The surface this binder covers is one face of a bundle of helices. Greasy side chains run down its middle, polar and charged ones sit around them, and the tail end of the chain lies at one edge. It belongs to an Hpt domain-containing protein from Spongiibacter tropicus; Hpt domains typically relay phosphate groups in bacterial signalling. The binder is a small protein of 63 residues. Every structure described here is a computed model, and every verdict on binding is a prediction that rests on how the modelled interface scores, not on a measurement.

Target sequence: MPKPPTTDVKAELKKLQDSYIEKLPTLGKQIQTSWQQYQQTPDKKSLDKLYRQIHAIAGTSAVLAITGVSDIALRMEQLLCRRCTPNRLNPEEHASLNGSLEHFFALIEEERFEVGSIFH

Starting binder sequence: SSEEFEEDMAELKVLVVKLAFDDEDGESEKDEIMDLIKKLMEKYKDNEEAKKQLSRMYKFLIN

Computed backbone of the complex, before any changes:
């Protein structure tokens, strides 16, 4: 693929940042559904699904400098580390994840998250 | 050189984010992006900040 001009690439990255921010409410609803499914039927499959969704947001928001979101998502991802979570969360992990998820949903719904410069 | 690094990183970030936006299995595109990361790690091997950012993106893609 030919390399785009410098100005075009930075403008495209900014457009991707804006587009992802617009997607966050939908992604948050998907995570909320997955969390509810895990809570109703705790098993490895539902926990892995939740982990993958959080992992994707943590990585993408970090690349796009959506720091308020990426900070919370990275903490949740660490809590859900696949090597450390066999089949279900223990009570302390469950409470911690629930609190982090409530904070995450509130930030997205109220659009109260920090957006940093993606050109650092 | 600082401007060149920013340009290289912006190009890489666009590719990584576009891969994440597409729900299709992009094994070929993922492999190409990972090869680009390795190439940039060599290009910027003396730049600690570059290595940190490149390493984070690499880890995101393999996990």
């Amino acid at each position: 693929m030919p390399k785009p001009p410098t100005t075009d690439v930075k403008a495209e990255l900014k457009k991707l940042q804006d587009s992802y921010i617009e997607k966050l409410p939908t992604l948050g609803k998907q995570i909320q559904t997955s969390w509810q499914q895990y809570q109703q039927t705790p098993d490895k499959k539902s926990l892995d699904k939740l982990y993958r969704q959080i992992h994707a947001i943590a990585g993408t928001s970090a690349v796009l400098a959506i720091t308020g979101v990426s900070d919370i998502a990275l903490r949740m991802e660490q809590l859900l580390c696949r090597r450390c979570t066999p089949n279900r969360l223990n009570p302390e992990e469950h409470a911690s994840l629930n609190g982090s998820l409530e904070h995450f949903f509130a930030l997205i719904e109220e659009e109260r998250f920090e957006v940093g410069s993606i050109f650092h | 050189s600082s401007e060149e690094f920013e340009e290289d990183m912006a190009e890489l970030k666009v590719l990584v984010v576009k891969l994440a936006f597409d729900d299709e299995d992009g094994e070929s595109e993922k492999d190409e992006i990972m090869d680009l990361i390795k190439k940039l790690m060599e290009k910027y091997k003396d730049n600690e900040e570059a290595k940190k950012q490149l390493s984070r993106m690499y880890k995101f893609l393999i996990n």

In the starting model, the binder's helix 1 does most of the work. Its V14 and V17 lie against the target's L13, L16, V63 and L64, while its E6 and K18 form salt bridges with the target's K10 and E12. Helix 3 adds M57 and F60, which sit near the target's V63, H55 and G59. Each round makes one substitution in the working design, the best binder so far. A substitution is carried forward only if the prediction improves; otherwise the working design stays as it is.

The first round tries N63Q, at the binder's last residue, in a loop. With N63Q, the binder likely ranks alongside the working design, which stays unchanged. N63 only just reaches the target's H55. Q63 is one carbon longer and also brushes Y51 and E77, but all of these contacts are slight. Both side chains are polar and uncharged, so little probably changes at this edge.

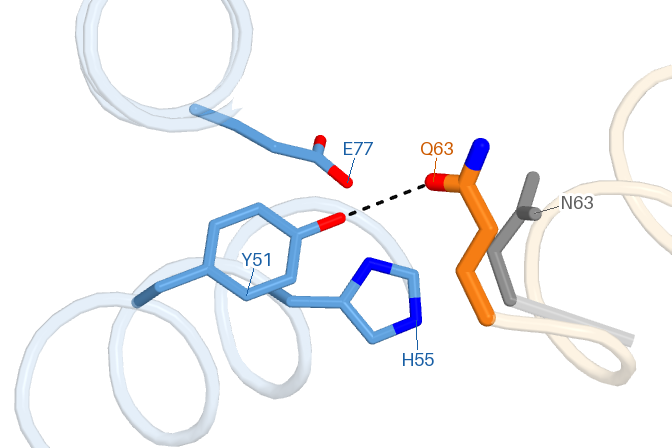
N63Q in close-up, with the old side chain in gray, the new one in orange and the target's Y51, H55 and E77 in blue. Dashes in these pictures mark polar contacts in a single prediction; the text follows the consensus of the predictions, so the two can differ.

The next round tries F60L, on helix 3. Swapped into the working design, F60L is predicted to impair binding, so F60 stays. F60 rests against the target's H55 and G59, and its backbone hydrogen-bonds to H55. L60 keeps only the contact with G59, and the salt bridge between the binder's E6 and the target's K10 also disappears from the model. Leucine is greasy but lacks the flat aromatic ring, which may be why it covers less here.

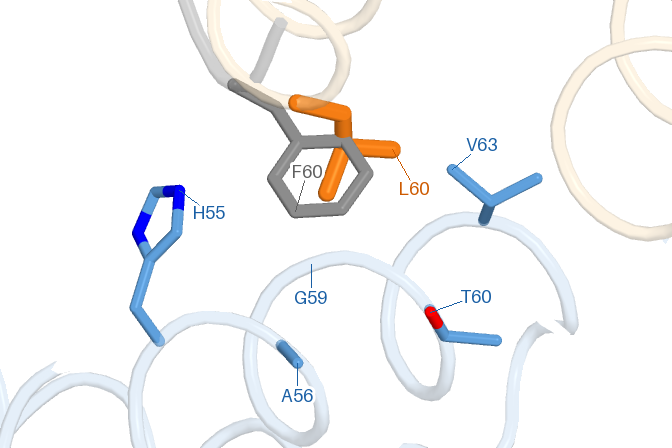
F60L in close-up, with the target's H55, A56, G59, T60 and V63.

K13R comes next, in the middle of helix 1. With K13R, the binder appears, by prediction, to bind the target less tightly, and K13 is kept. K13 lies along the target's L13 and V63, and its side chain hydrogen-bonds to the backbone of I118. R13 leaves L13 and bonds to the backbone of V63 instead. Contacts made by the binder's E6, F21 and M57 are lost too. The positive charge is preserved, so charge alone cannot account for the drop; arginine's larger head group may simply fit less well.

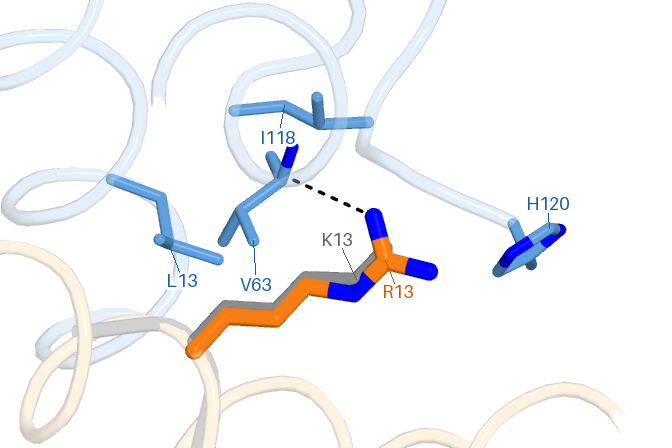
K13R in close-up, with the target's L13, V63, I118 and H120.

Now E7Q, near the start of helix 1. With E7Q, the binder likely ranks alongside the working design, which does not change. E7 touches the target's T6 and hydrogen-bonds to it. Q7, similar in size but without the charge, still touches T6 but loses the bond, and the salt bridge from E6 to the target's K10 goes as well. The prediction seems to place little weight on either polar contact.

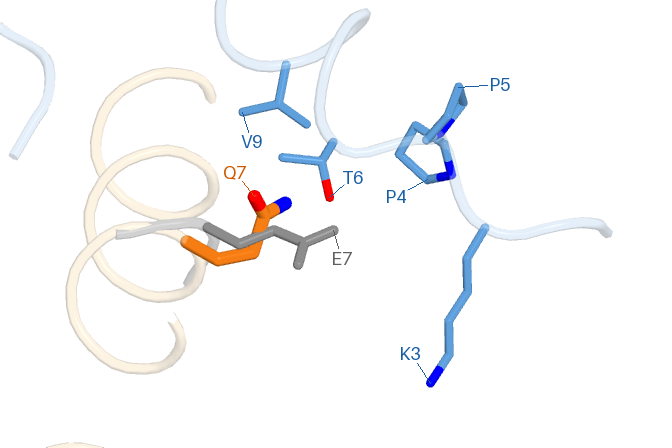
E7Q in close-up, with the target's K3, P4, P5, T6 and V9.

The following round tries D8N, one position along. Swapped into the working design, D8N is predicted not to alter binding, and D8 remains. Neither side chain holds a steady contact with the target. Removing a negative charge that touches nothing would be expected to matter little.

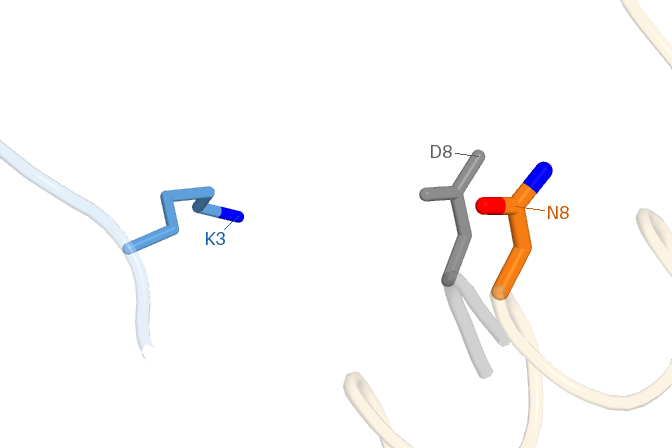
D8N in close-up, with the target's K3.

Then comes E6Y, again on helix 1. With E6Y, the binder appears, by prediction, to bind the target just as tightly, so E6 stays in the working design. E6 forms a salt bridge with the target's K10. Y6 gives that up and lies against H120 instead. An aromatic contact replaces a charged one, and the two may roughly balance.

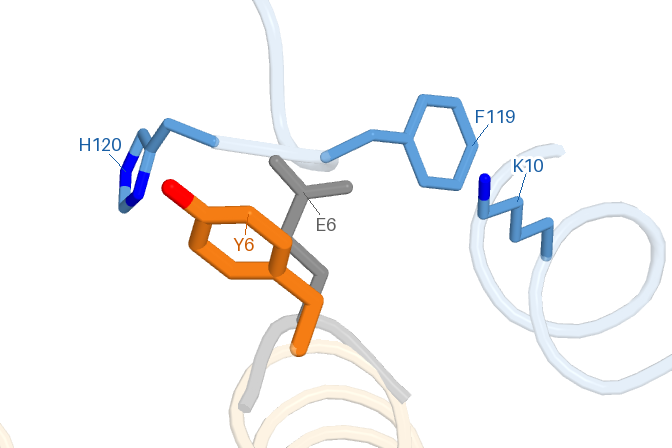
E6Y in close-up, with the target's K10, F119 and H120.

F21M is tried next, towards the far end of helix 1. With F21M, the binder likely ranks above the working design, so M21 is carried forward. F21 touches the target's L16, Y20 and K23; M21 keeps Y20 and K23 but lets go of L16. The gain therefore does not come from a longer list of contacts. Methionine is slimmer and more flexible than phenylalanine, and may settle more easily against this patch.

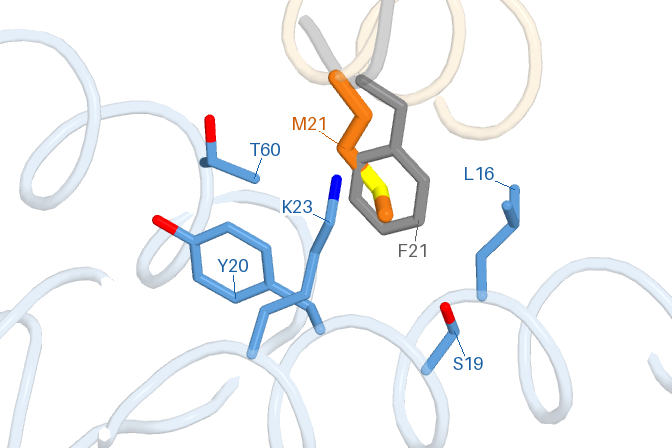
F21M in close-up, with the target's L16, S19, Y20, K23 and T60.

With M21 in place, the next round returns to position 13 with K13E. Swapped into the working design, K13E is predicted to impair binding, and K13 stays again. E13 still lies against the target's L13 and V63, but the hydrogen bond to the backbone of I118 is gone. So are the E6 salt bridge with K10 and M21's contact with K23. The substitution reverses the charge, which may suit these surroundings poorly. Together with K13R, it suggests that neither positive charge alone nor greasy contact alone is enough here.

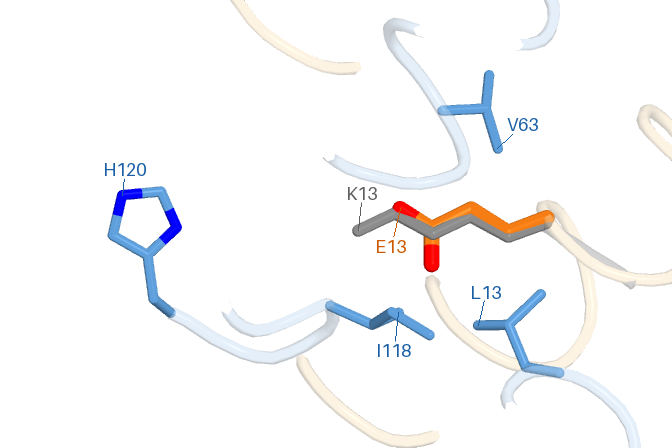
K13E in close-up, with the target's L13, V63, I118 and H120.

Position 7 comes up again with E7L. With E7L, the binder appears, by prediction, to bind the target just as tightly, so E7 remains. L7 keeps the contact with the target's T6 but cannot hydrogen-bond through its side chain. Elsewhere, the binder's A10 now touches V9. A greasy side chain seems to be tolerated here as readily as a polar one.

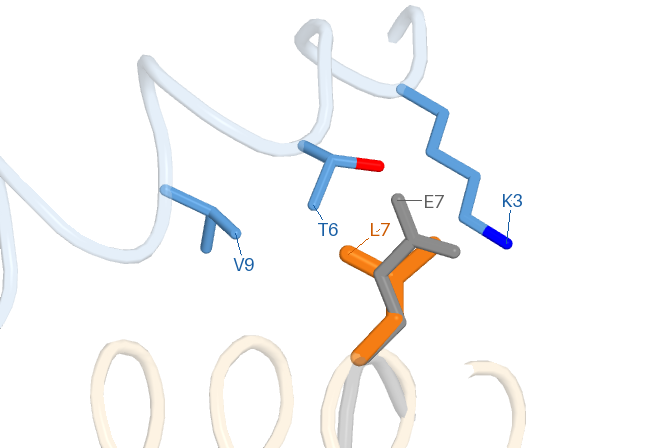
E7L in close-up, with the target's K3, T6 and V9.

A20I follows, beside M21 on helix 1. With A20I, the binder likely ranks below the working design, and A20 is kept. A20 is small and only grazes the target's T60. I20 is much bulkier and reaches A56, so the substitution adds a contact and still does worse. The contacts do not explain why; the extra bulk may be hard to accommodate.

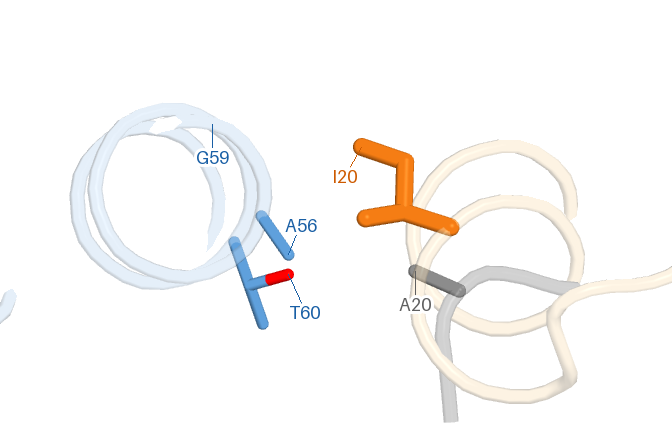
A20I in close-up, with the target's A56, G59 and T60.

Back on helix 3, the next substitution is F60Y. Swapped into the working design, F60Y is predicted to impair binding, so F60 stays. Y60 keeps everything F60 has, both the contacts with the target's H55 and G59 and the backbone hydrogen bond to H55, and gains a hydrogen bond to T60. The listed contacts therefore do not explain the result. One possibility is that the added polar hydroxyl costs more in this spot than its new bond returns.

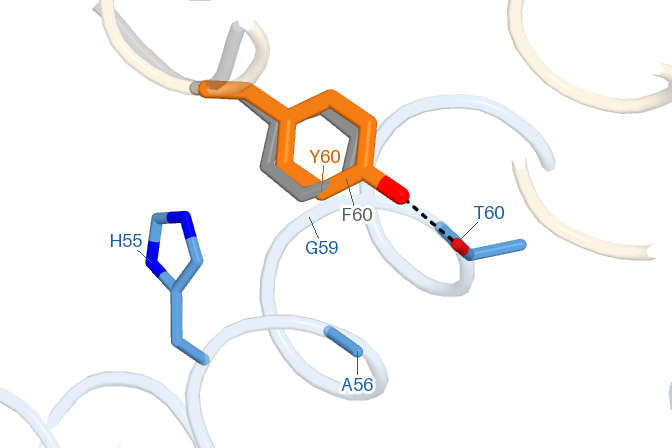
F60Y in close-up, with the target's H55, A56, G59 and T60.

Q53K is next, earlier on helix 3. With Q53K, the binder appears, by prediction, to bind the target less tightly, and Q53 remains. Q53 reaches the target's H120 only lightly, and K53 has no steady contact at all. Farther away, E6 loses its salt bridge with K10 and M57 leaves V63, while M21 gains S19. The new positive charge may be unwelcome here, but the model does not show which of these changes matters.

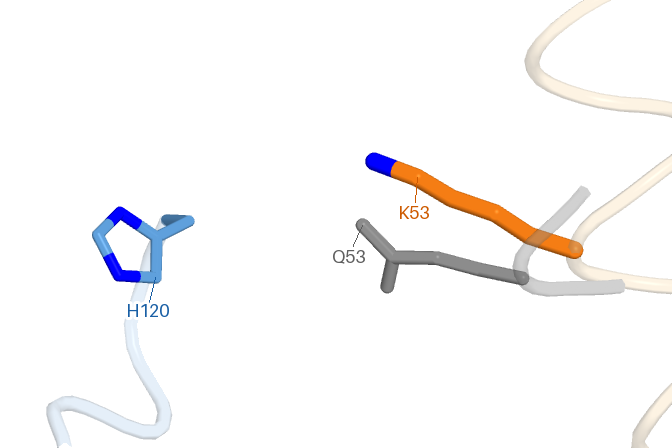
Q53K in close-up, with the target's H120.

Position 7 returns once more, with E7D. With E7D, the binder likely ranks alongside the working design, which keeps E7. D7 has the same charge on a shorter side chain. It still touches the target's T6 but no longer hydrogen-bonds to it. As with Q7 and L7, losing that bond appears to cost little.

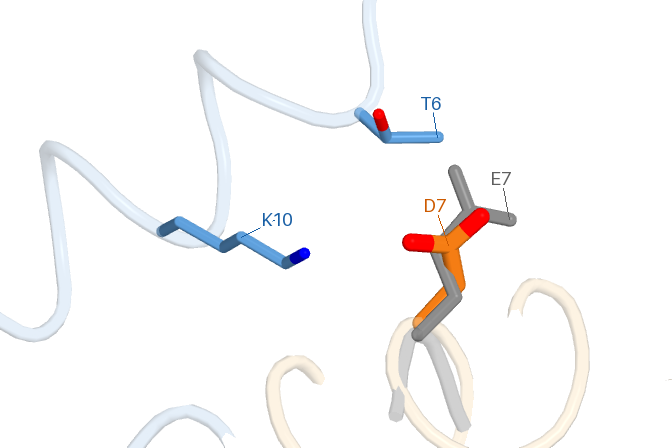
E7D in close-up, with the target's T6 and K10.

Next, M21I revisits the residue changed earlier. Swapped into the working design, M21I is predicted not to alter binding, so M21 stays. I21 still touches the target's Y20 but loses K23. Isoleucine is shorter and branched, yet greasy like methionine, and that shared character may be what counts.

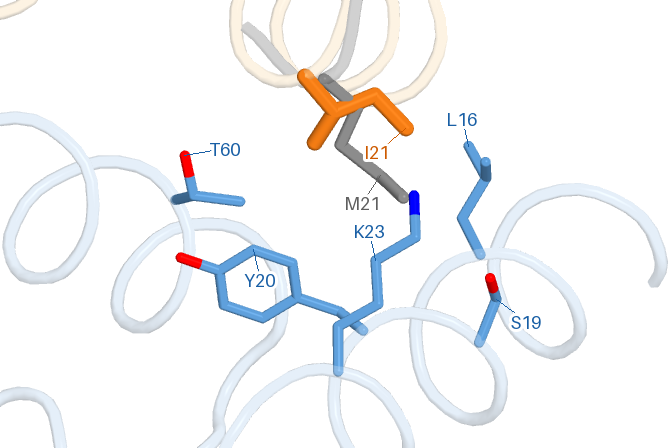
M21I in close-up, with the target's L16, S19, Y20, K23 and T60.

E11S is tried next, on helix 1. With E11S, the binder appears, by prediction, to bind the target just as tightly, and E11 is kept. E11 lies against the target's V9, while the much smaller S11 hardly reaches it. A charged side chain beside a greasy one probably contributes little, so trimming it changes little.

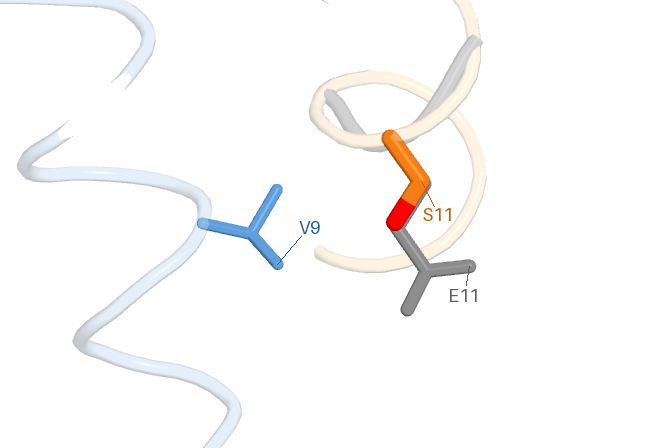
E11S in close-up, with the target's V9.

A20P brings a second substitution at position 20. With A20P, the binder likely ranks below the working design, so A20 stays. P20 has no steady contact with the target, and the neighbouring M21 loses both Y20 and K23. Proline fits badly inside a helix, so it may well disturb the end of helix 1 that holds M21 in place.

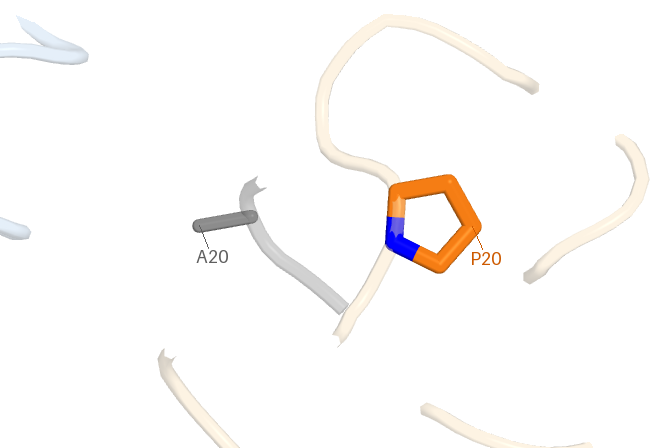
A20P in close-up, with the old binder laid onto the new pose and no target residue near enough to be drawn.

The next round tries R56F, on helix 3. Swapped into the working design, R56F is predicted to boost binding, and F56 is carried forward. R56 has no steady contact with the target. F56 lies against G59, A62, V63 and L74, a largely greasy patch. Replacing a charged side chain with a large aromatic one probably suits that surface.

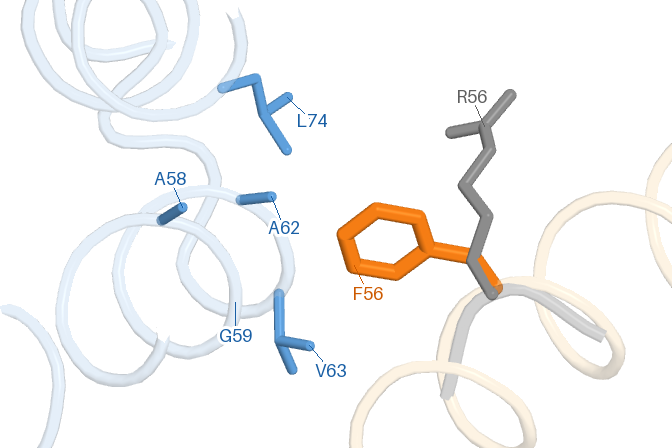
R56F in close-up, with the target's A58, G59, A62, V63 and L74.

The rounds end here, and the best design is the one carrying both F21M and R56F. It is predicted to rank far above the starting binder.

Final binder sequence: SSEEFEEDMAELKVLVVKLAMDDEDGESEKDEIMDLIKKLMEKYKDNEEAKKQLSFMYKFLIN

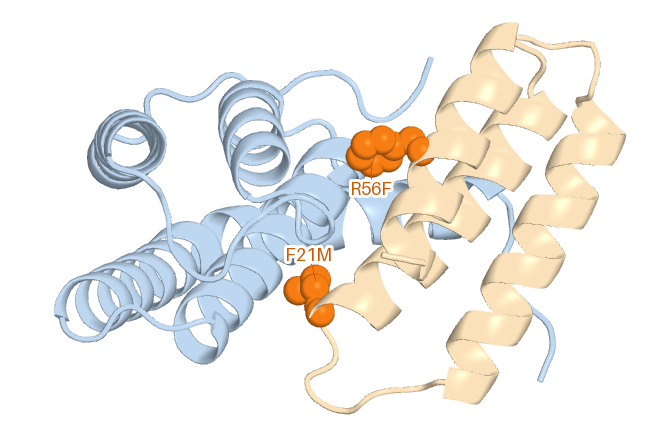
The whole final complex, with the target in pale blue, the binder in pale orange, and the side chains that differ from the start, M21 and F56, as orange spheres.

What does this target want from a binder? The predictions favor a greasy core. In the final model, V14 and V17 on helix 1 cover the target's L13, L16, V63 and L64, while F56, M57 and F60 on helix 3 lie along the stretch from H55 to V63. V14, V17 and M57 were never substituted, so their importance is read from contacts alone. Position 56 favors a large aromatic side chain over arginine. Position 60 favors phenylalanine over both leucine and tyrosine, which points to a ring without a hydroxyl.

Position 21 favors a flexible or branched greasy side chain over phenylalanine, with methionine and isoleucine predicted to be about equal. Position 13 favors lysine over both arginine and glutamate, though other contacts shifted in those rounds too. Position 20 is best left as a small alanine: isoleucine and proline both do worse, perhaps for different reasons. Lysine at position 53 is also best avoided, though the reason is unclear.

The rim is more forgiving. Positions 6, 7, 8, 11 and 63 accept the substitutions tried with no predicted change, even where a salt bridge or hydrogen bond is lost. For this target, the predictions favor filling the greasy groove well before polishing polar contacts at its edge.